# A minibinder against RimM: the interface, swap by swap

Target, the ribosome maturation factor RimM from Eubacteriales: MVDYIKIGAIVSVHGINGEVKIYPITDNPDRFMDLDYVFIGKDESEPVRYDVKKVRIYNGFPLVQFKSVNDRNAAELLREYNIYVDRENTVKLPEGRYLICDLINSDIYEDDKKIGVLTDVLQTGANDVYVVKELNGNELLLPVIKDCILNVDIQNNRIDVHVMEGLRDDPI

Starting binder: SRIVMLMRVWLLTLKSNGELPKYKDMPPEDLKKEFFKEYGLDPKIEGNKKDFDNFVYDIKRFAQ

A model of the two together, with the target as the first chain:
């Protein structure tokens, strides 16, 4: 079974050569420059593979031309469809970026001691926040920054962290 | 409360990234708008005056 991850939506057609404008979910539209193929569909159940011909950035939005989509009429058929990647293509993600579904339920360790389990990820404008349920039942919020998230091991469901002073309930 | 924890998260993130001086002299009302915008929060529903006043004080103290 193949997991598809939504990375954007096709919002309009650009020009006469079949370019489409993407509204990206990611905060880094440059990641579209590295994609050789994507999947396009109304939802993630059975999206169709499209090979990427070229990508450019226009006013902060990716403009993408697909090898099989070479005029405006063909591109118009793709309006309002979503764009997905499969797990194999997620290697093109920027370093330190992970799929949220791969992070959920990971064990959280500090100094080789389990302190809790990751239960949610809050996506923000700058840095994501990991929501951790500690062993004592308390909620702990960890910013995704190099000083706090030290290592992520998806294969072993383990995240190593440093809980910076002030992040727990105690007064600073 | 979760909003106080998010204030602490933002403070420590700004300090870690070296961005804290950018906010040191920001008017409190602009600082409040930036915090609620950053975390997608509605000020009409979330937070209270005391918690936010403490946060402004912490920003200034940690920016020294």
């Amino acid at each position: 079974m193949v997991d598809y991850i939504k990375i954007g939506a096709i919002v309009s057609v650009h020009g006469i050569n079949g370019e489409v404008k993407i509204y990206p979910i990611t905060d880094n539209p440059d990641r579209f420059m590295d994609l050789d193929y994507v999947f396009i569909g109304k939802d993630e159940s059975e999206p169709v593979r499209y090979d990427v011909k070229k990508v450019r950035i226009y006013n902060g939005f990716p403009l993408v031309q697909f090898k099989s989509v070479n005029d405006r009429n063909a591109a118009e058929l793709l309006r309002e469809y979503n764009i997905y990647v499969d797990r194999e293509n997620t290697v093109k993600l920027p370093e330190g970026r992970y799929l949220i579904c791969d992070l959920i339920n990971s064990d959280i360790y500090e100094d080789d001691k389990k302190i809790g389990v990751l239960t949610d990820v809050l996506q923000t404008g700058a840095n994501d926040v990991y929501v951790v349920k500690e062993l004592n039942g308390n909620e702990l919020l960890l910013p995704v920054i190099k000083d706090c998230i030290l290592n992520v091991d998806i294969q072993n469901n383990r995240i190593d962290v440093h809980v910076m002073e002030g992040l727990r309930d105690d007064p600073i | 409360s979760r909003i106080v924890m998010l204030m602490r998260v933002w403070l420590l993130t700004l300090k870690s990234n070296g961005e804290l001086p950018k906010y040191k002299d920001m008017p409190p009302e602009d600082l409040k708008k930036e915090f609620f915008k950053e975390y997608g929060l509605d000020p009409k529903i979330e937070g209270n005056k005391k918690d936010f006043d403490n946060f402004v004080y912490d920003i200034k103290r940690f920016a020294q």

The site combines a strand surface (including Glu139, Leu141 and Pro143), a loop from Thr124 to Asn127, and a tail from Met164 to Ile172. The binder's helix 1 lies across the strands and tail, helix 3 meets the loop, and helix 4 reaches the tail's end. Residues numbered above 64 are the target's; the rest are the binder's unless stated.

All structures and binding outcomes here are predicted by a model, not measured. Each round is compared with the baseline, the best design so far.

## The strand surface and the Thr124 loop

Round 1 is L6D+E38I+F62M. Leu6 rests on Leu141, Glu38 hydrogen-bonds to the Ala126 backbone, and Phe62 lies against Ile172. Given these swaps, the binder is predicted to bind far worse. It has no reliable placement to inspect, but a charge beside hydrophobic Leu141 is a plausible cost.

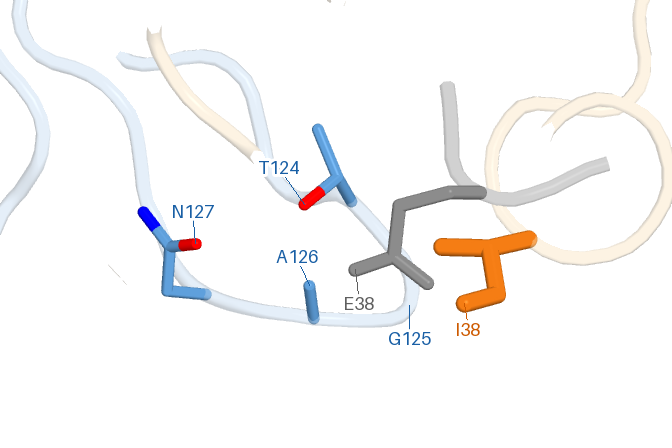
E38I beside target residues Thr124 to Asn127, with the old side chain gray, the new one orange and the target blue. Each close-up shows one of several predicted models, with close polar atoms joined by dashes; the text goes by what most predictions agree on, which may be fewer bonds.

Round 2, V9F+E38F, replaces the valine against Leu141 and Pro143, along with the loop-binding glutamate. The variant shows a large predicted loss in affinity. Its position is uncertain; a ring may be too bulky for the valine's space.

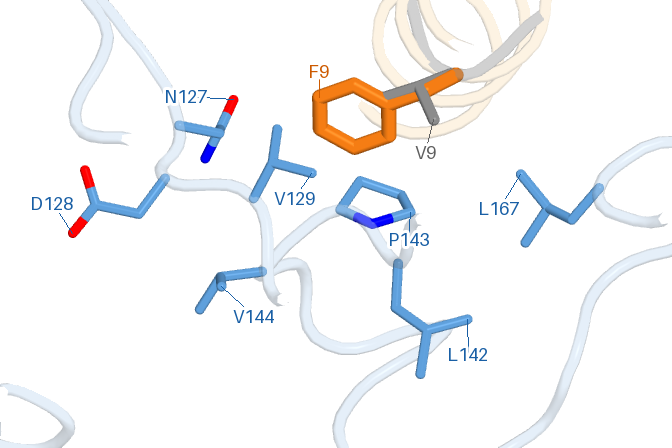
V9F laid onto the earlier pose, near the target's Val129, Pro143 and Leu167.

Round 3 tries R2Y+T13M. Arg2 forms a salt bridge with Glu139, while Thr13 grazes Asn127, Pro143 and Ile145. With these introduced, the modelled complex is weaker. Tyr2 settles against Leu122 and Leu141, and Met13 against Asn127 and Pro143. The added packing apparently cannot repay the lost salt bridge and the lost Ser16–Asp147 and Glu38–Ala126 hydrogen bonds.

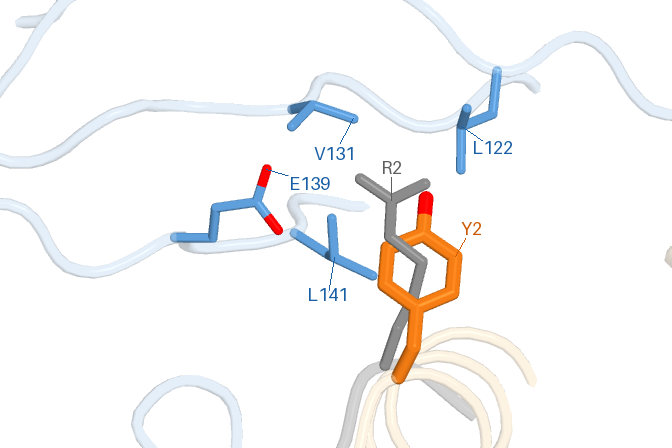
R2Y among the target's Leu122, Val131, Glu139 and Leu141.

Round 4 is M5K+Y39P, where Met5 covers Leu141 and Tyr39 leans on Thr124. This binder is expected to bind worse. Lys5 keeps Leu141 and bonds to the Glu139 backbone, while Pro39 meets the target's Tyr23, Thr124 and Gly125. Despite these new contacts, a charge by Leu141 or a proline straining helix 3 could be costly.

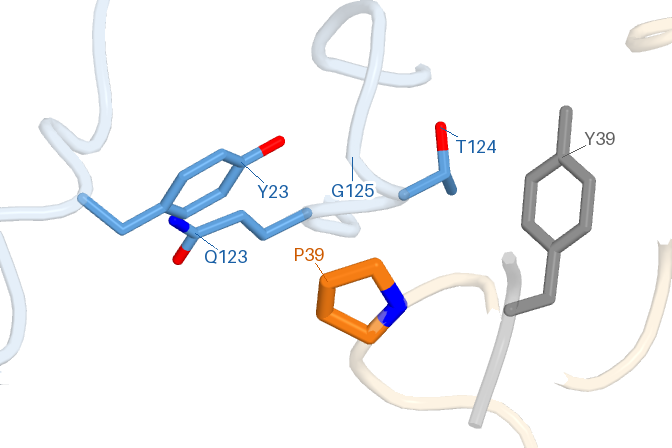
Y39P near the target's Tyr23, Thr124 and Gly125, with the old binder laid onto the new pose.

Round 5, M5Y+L6F+R61Y, changes both residues covering Leu141, plus Arg61, which has no lasting target contact. Computed affinity falls sharply. The model cannot place the binder confidently, perhaps because adjacent rings crowd the strand surface.

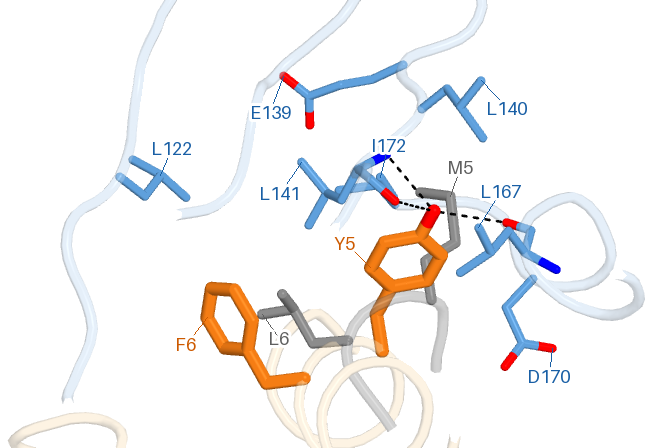
M5Y and L6F near the target's Leu122, Glu139 and Leu141.

## The tail and the helix 3 contact

Round 6 is R8E+F62T. Arg8 hydrogen-bonds to the Arg168 backbone, and Phe62 contacts Ile172. The predicted complex is weaker. Glu8 only lies against Gly166, and Thr62 leaves the target. Glutamate cannot donate a hydrogen bond as arginine does, and the acidic tail may repel it.

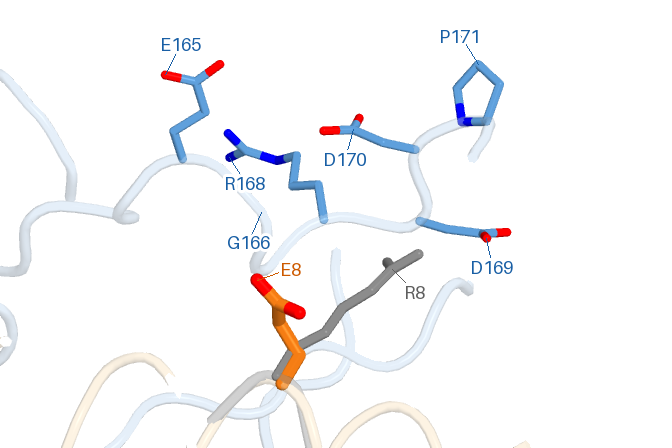
R8E beside the target's Gly166, Arg168, Asp169 and Asp170.

Round 7 brings V9A+W10Y+E38A. Val9 touches Leu141 and Pro143, Trp10 has no stable contact, and Glu38 bonds to Ala126. The binder is predicted to bind worse. Ala9 keeps Pro143 but loses Leu141, Tyr10 stays off the target, and Ala38 holds Ala126 backbone to backbone. The shortened side chains may leave the interface underfilled.

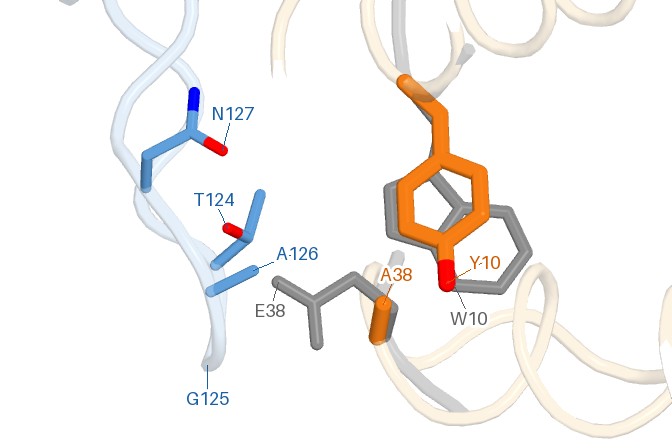
E38A and W10Y, with target residues Thr124 to Asn127.

Round 8 is V4P+W10F+E38Q. Of these, only Glu38, bonded to Ala126, engages the target consistently. The prediction is a gain in affinity, and this variant becomes the baseline. Pro4 and Phe10 remain off the target, Gln38 merely brushes the loop, and Arg8 adds a bond to the Gly166 backbone. The contacts do not reveal which swap helps.

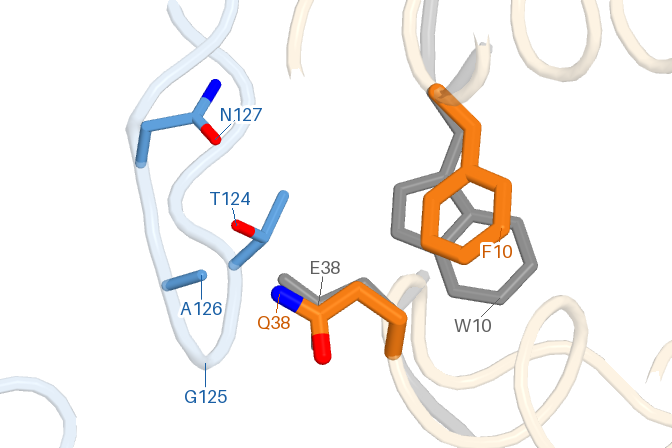
E38Q and W10F, with target residues Thr124 to Asn127.

Round 9 applies Q38E+F62L. Gln38 skims the loop, and Phe62 has no steady contact in this baseline. The modelled complex is tighter, so both swaps carry forward. Glu38 regains its Ala126 bond and Leu62 lightly touches Ile172. Carboxylates accept hydrogen bonds well from backbone amides, which may explain the gain, though Leu62 could contribute.

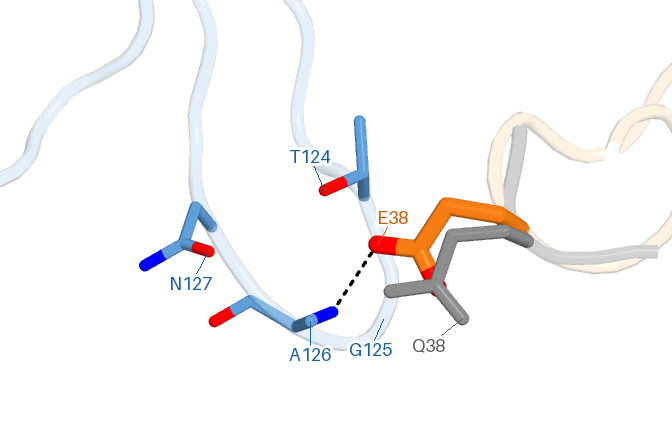
Q38E against the target's Thr124, Gly125, Ala126 and Asn127.

## Helix 1 between strands and tail

Round 10 is L12A+Y39R. Leu12 nestles among Gly166, Leu167 and Ile172, and Tyr39 rests on Thr124. Binding is expected to be far worse. Arg39 retains Thr124, while Ala12 touches Met164 and Leu167 but loses Gly166 and Ile172. Alanine is probably too small to hold the tail.

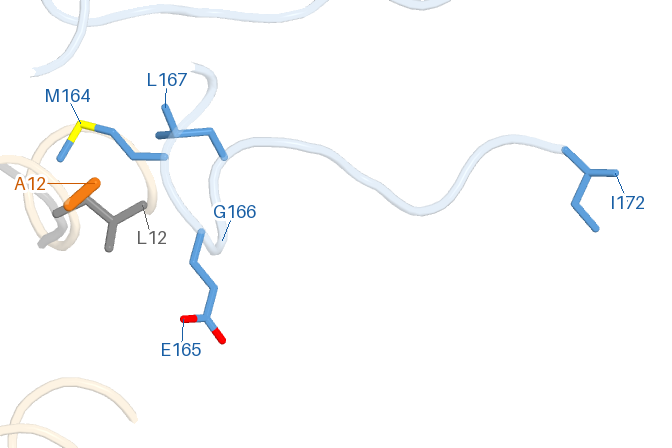
L12A beside the target's Met164, Gly166, Leu167 and Ile172.

Round 11 tries R2G+M5F+R8N. Arg2 pairs with Glu139 and touches Val131 and Leu141; Met5 covers Glu139 and Leu141. Arg8 bonds to the tail backbone, pairs with Asp170 and touches Ile172. Predicted affinity drops steeply. No dependable pose emerges, plausibly because both arginine anchors disappear together.

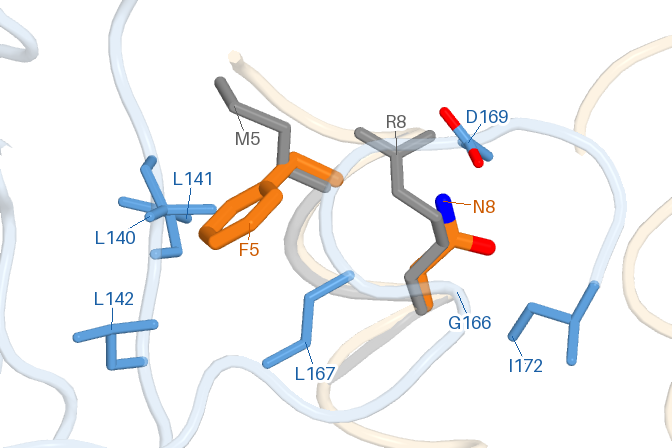
R8N and M5F laid onto the earlier pose, near the target's Leu141, Gly166, Leu167 and Asp169.

Round 12, M5V+L6I+L12T, alters Met5 and Leu6 over Leu141, and Leu12 at the tail. The computed complex is much weaker. Val5 keeps Leu141 but loses Glu139, Ile6 hardly reaches Leu141, and Thr12 touches Met164 and Leu167 without Gly166 or Ile172. All are beta-branched, a shape that suits helices less well and may lack the reach needed here.

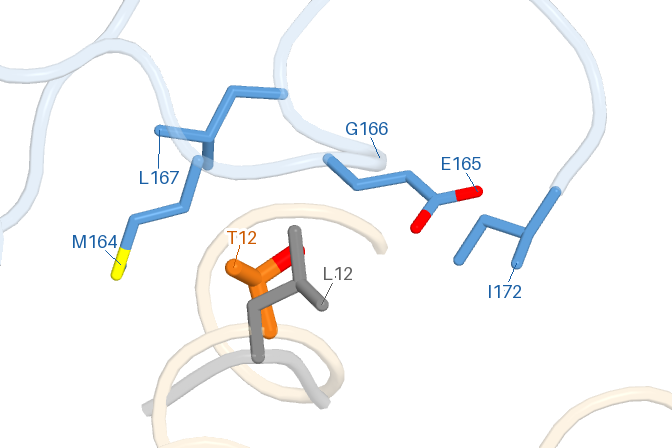
L12T beside the target's Met164, Gly166, Leu167 and Ile172.

Round 13 is R2V+R8V, replacing the arginines paired with Glu139 and Asp170. The binder is predicted to bind far worse. Its placement is unresolved. Valine offers neither charge nor side-chain hydrogen bonds, so the result suggests that at least one arginine is important.

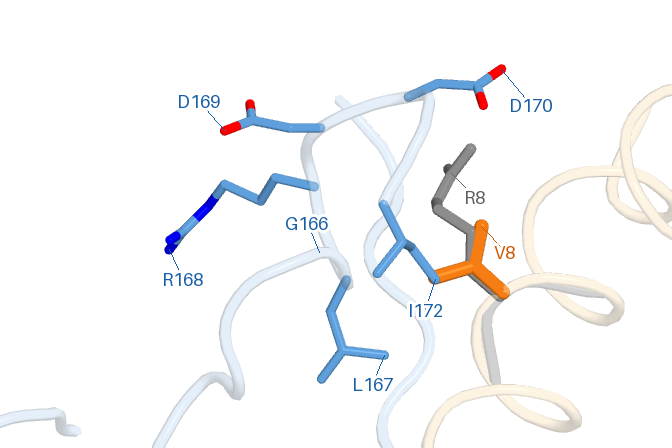
R8V laid onto the earlier pose, near target residues Gly166 to Asp170.

## Helices 3 and 4, and the helix 1 face

Round 14, L31I+F52L, changes residues in helices 3 and 4 that have no persistent target contact. The variant gains predicted affinity and becomes the baseline. Neither new residue engages the target, so contacts do not explain this; altered packing within the binder is one possibility.

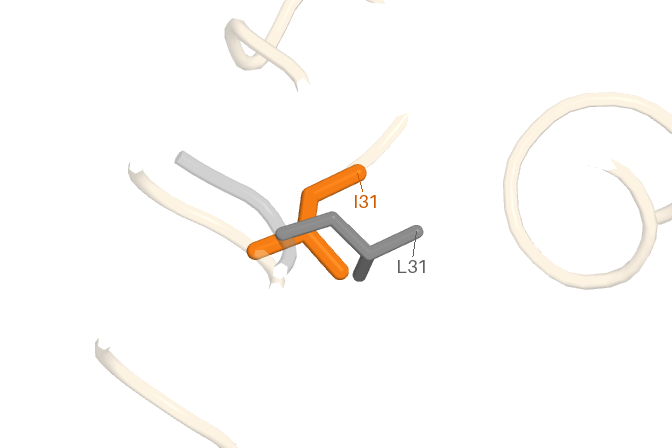
L31I, with no target residue close enough to be drawn.

Round 15 is R2Q+M5N+V9I. Arg2 and Met5 both meet Glu139 and Leu141, while Val9 sits against Leu141 and Pro143. The predicted complex is far weaker. The model finds no trustworthy arrangement; losing the salt bridge while putting a polar group over Leu141 is a likely cause.

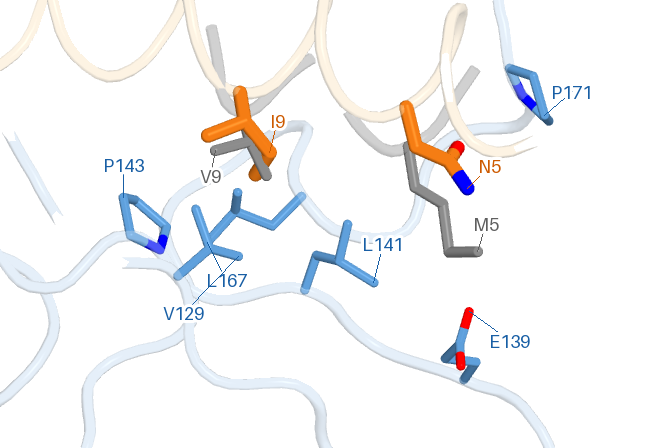
V9I and M5N near the target's Val129, Glu139, Leu141 and Pro143.

Round 16 tests P4A+M5Q. Pro4 makes no regular contact, and Met5 lies over Glu139 and Leu141. Binding is expected to be much worse. Ala4 stays off the target, while Gln5 still touches Leu141 and bonds to the Glu139 and Leu141 backbones. These bonds may not repay burying a polar amide, although losing Pro4 could also matter.

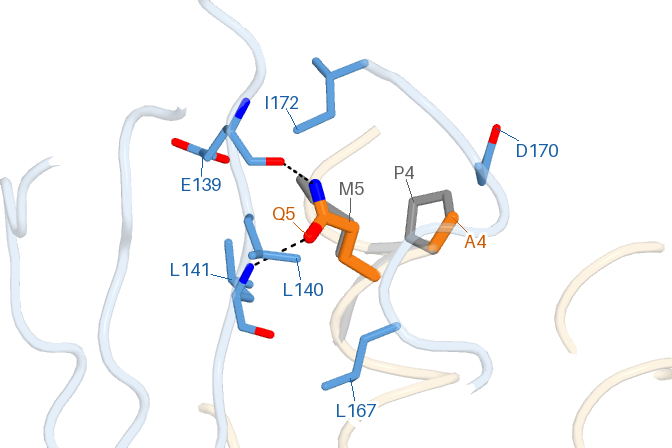
M5Q and P4A near the target's Glu139, Leu140 and Leu141.

## The tail backbone and neighboring loops

Round 17 is R8A+E38Q+G40N. Arg8 bonds to the backbone from Gly166 to Arg168 and touches Asp169, Glu38 grips Thr124 to Ala126, and Gly40 skims Thr124. Modelled affinity falls. Ala8 touches only Pro171, Gln38 just brushes the loop, and Asn40 has no lasting contact. The lost hydrogen bonds probably outweigh a new one between Asn17 and Asn127.

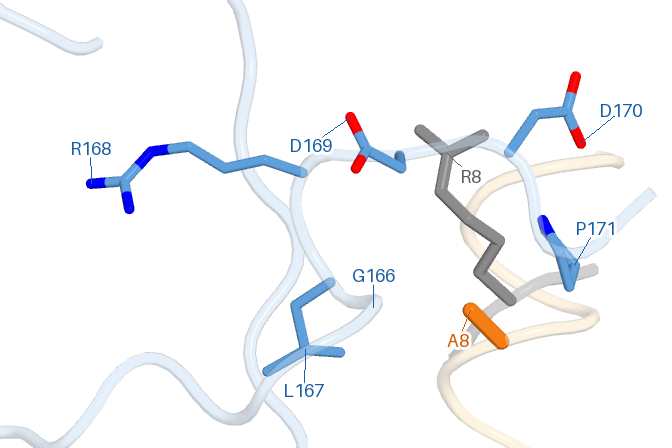
R8A beside target residues Gly166 to Pro171.

Round 18 applies L12G+N17Q. Leu12 sits among Gly166, Leu167 and Ile172, while Asn17 grazes Ile145. The computed complex is weaker. Gly12 only skims Met164, Gln17 lightly touches Asn127 and Ile145, and Arg8 loses its Gly166 bond. Although Arg2 gains a salt bridge with Asp120, the result again suggests that the tail needs leucine's bulk.

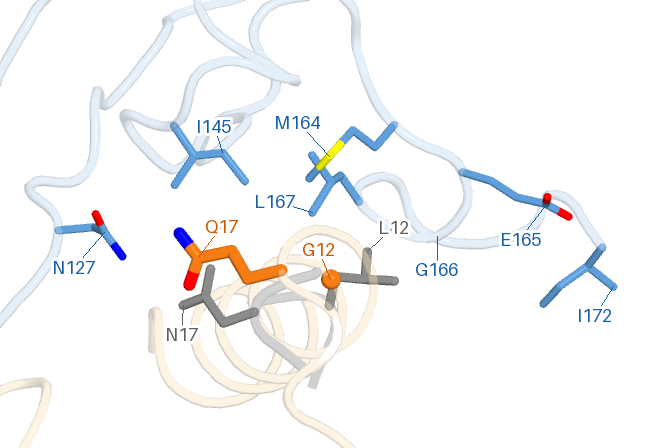
L12G and N17Q near the target's Asn127, Ile145, Met164 and Leu167.

## What the target wants

The best design comes from round 14 and is predicted to bind far better than the start, with a confidently modelled interface. It carries V4P+W10F+L31I+F52L+F62L, with Glu38 restored.

Final binder: SRIPMLMRVFLLTLKSNGELPKYKDMPPEDIKKEFFKEYGLDPKIEGNKKDLDNFVYDIKRLAQ

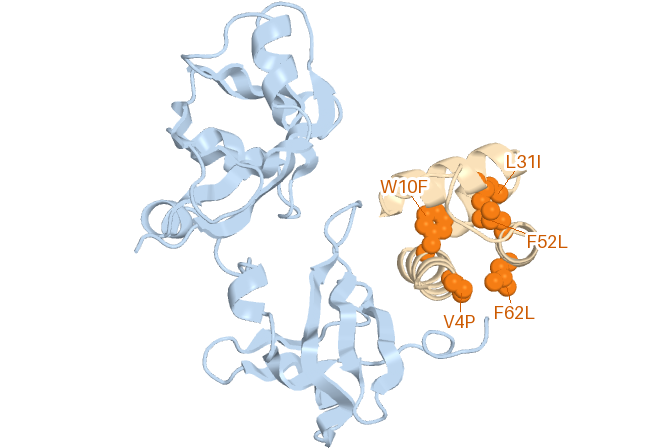
The final complex, with the target pale blue, the binder pale orange and side chains that differ from the start as orange spheres.

Every round combines swaps, so preferences at single positions are inferences. The predictions favor keeping the helix 1 face intact. Over Leu141 and Pro143, that means flexible Met5, Leu6 and compact Val9. The tail takes a full-sized hydrophobic side chain at Leu12, with Leu11 and Leu62 also meeting Ile172.

Around this hydrophobic center, the predictions favor Arg2 paired with Glu139, Arg8 donating hydrogen bonds to the tail backbone, and Ser16 bonded to Asp147. Glutamate appears best at position 38 for holding the Thr124 loop, although glutamine is present in one improved design.

They argue against polar or aromatic replacements at positions 5 and 6, smaller residues at 12, and removing either arginine. New contacts alone do not ensure better predicted binding: the gains come mostly with swaps away from the central interface, leaving helix 1's contact residues in place.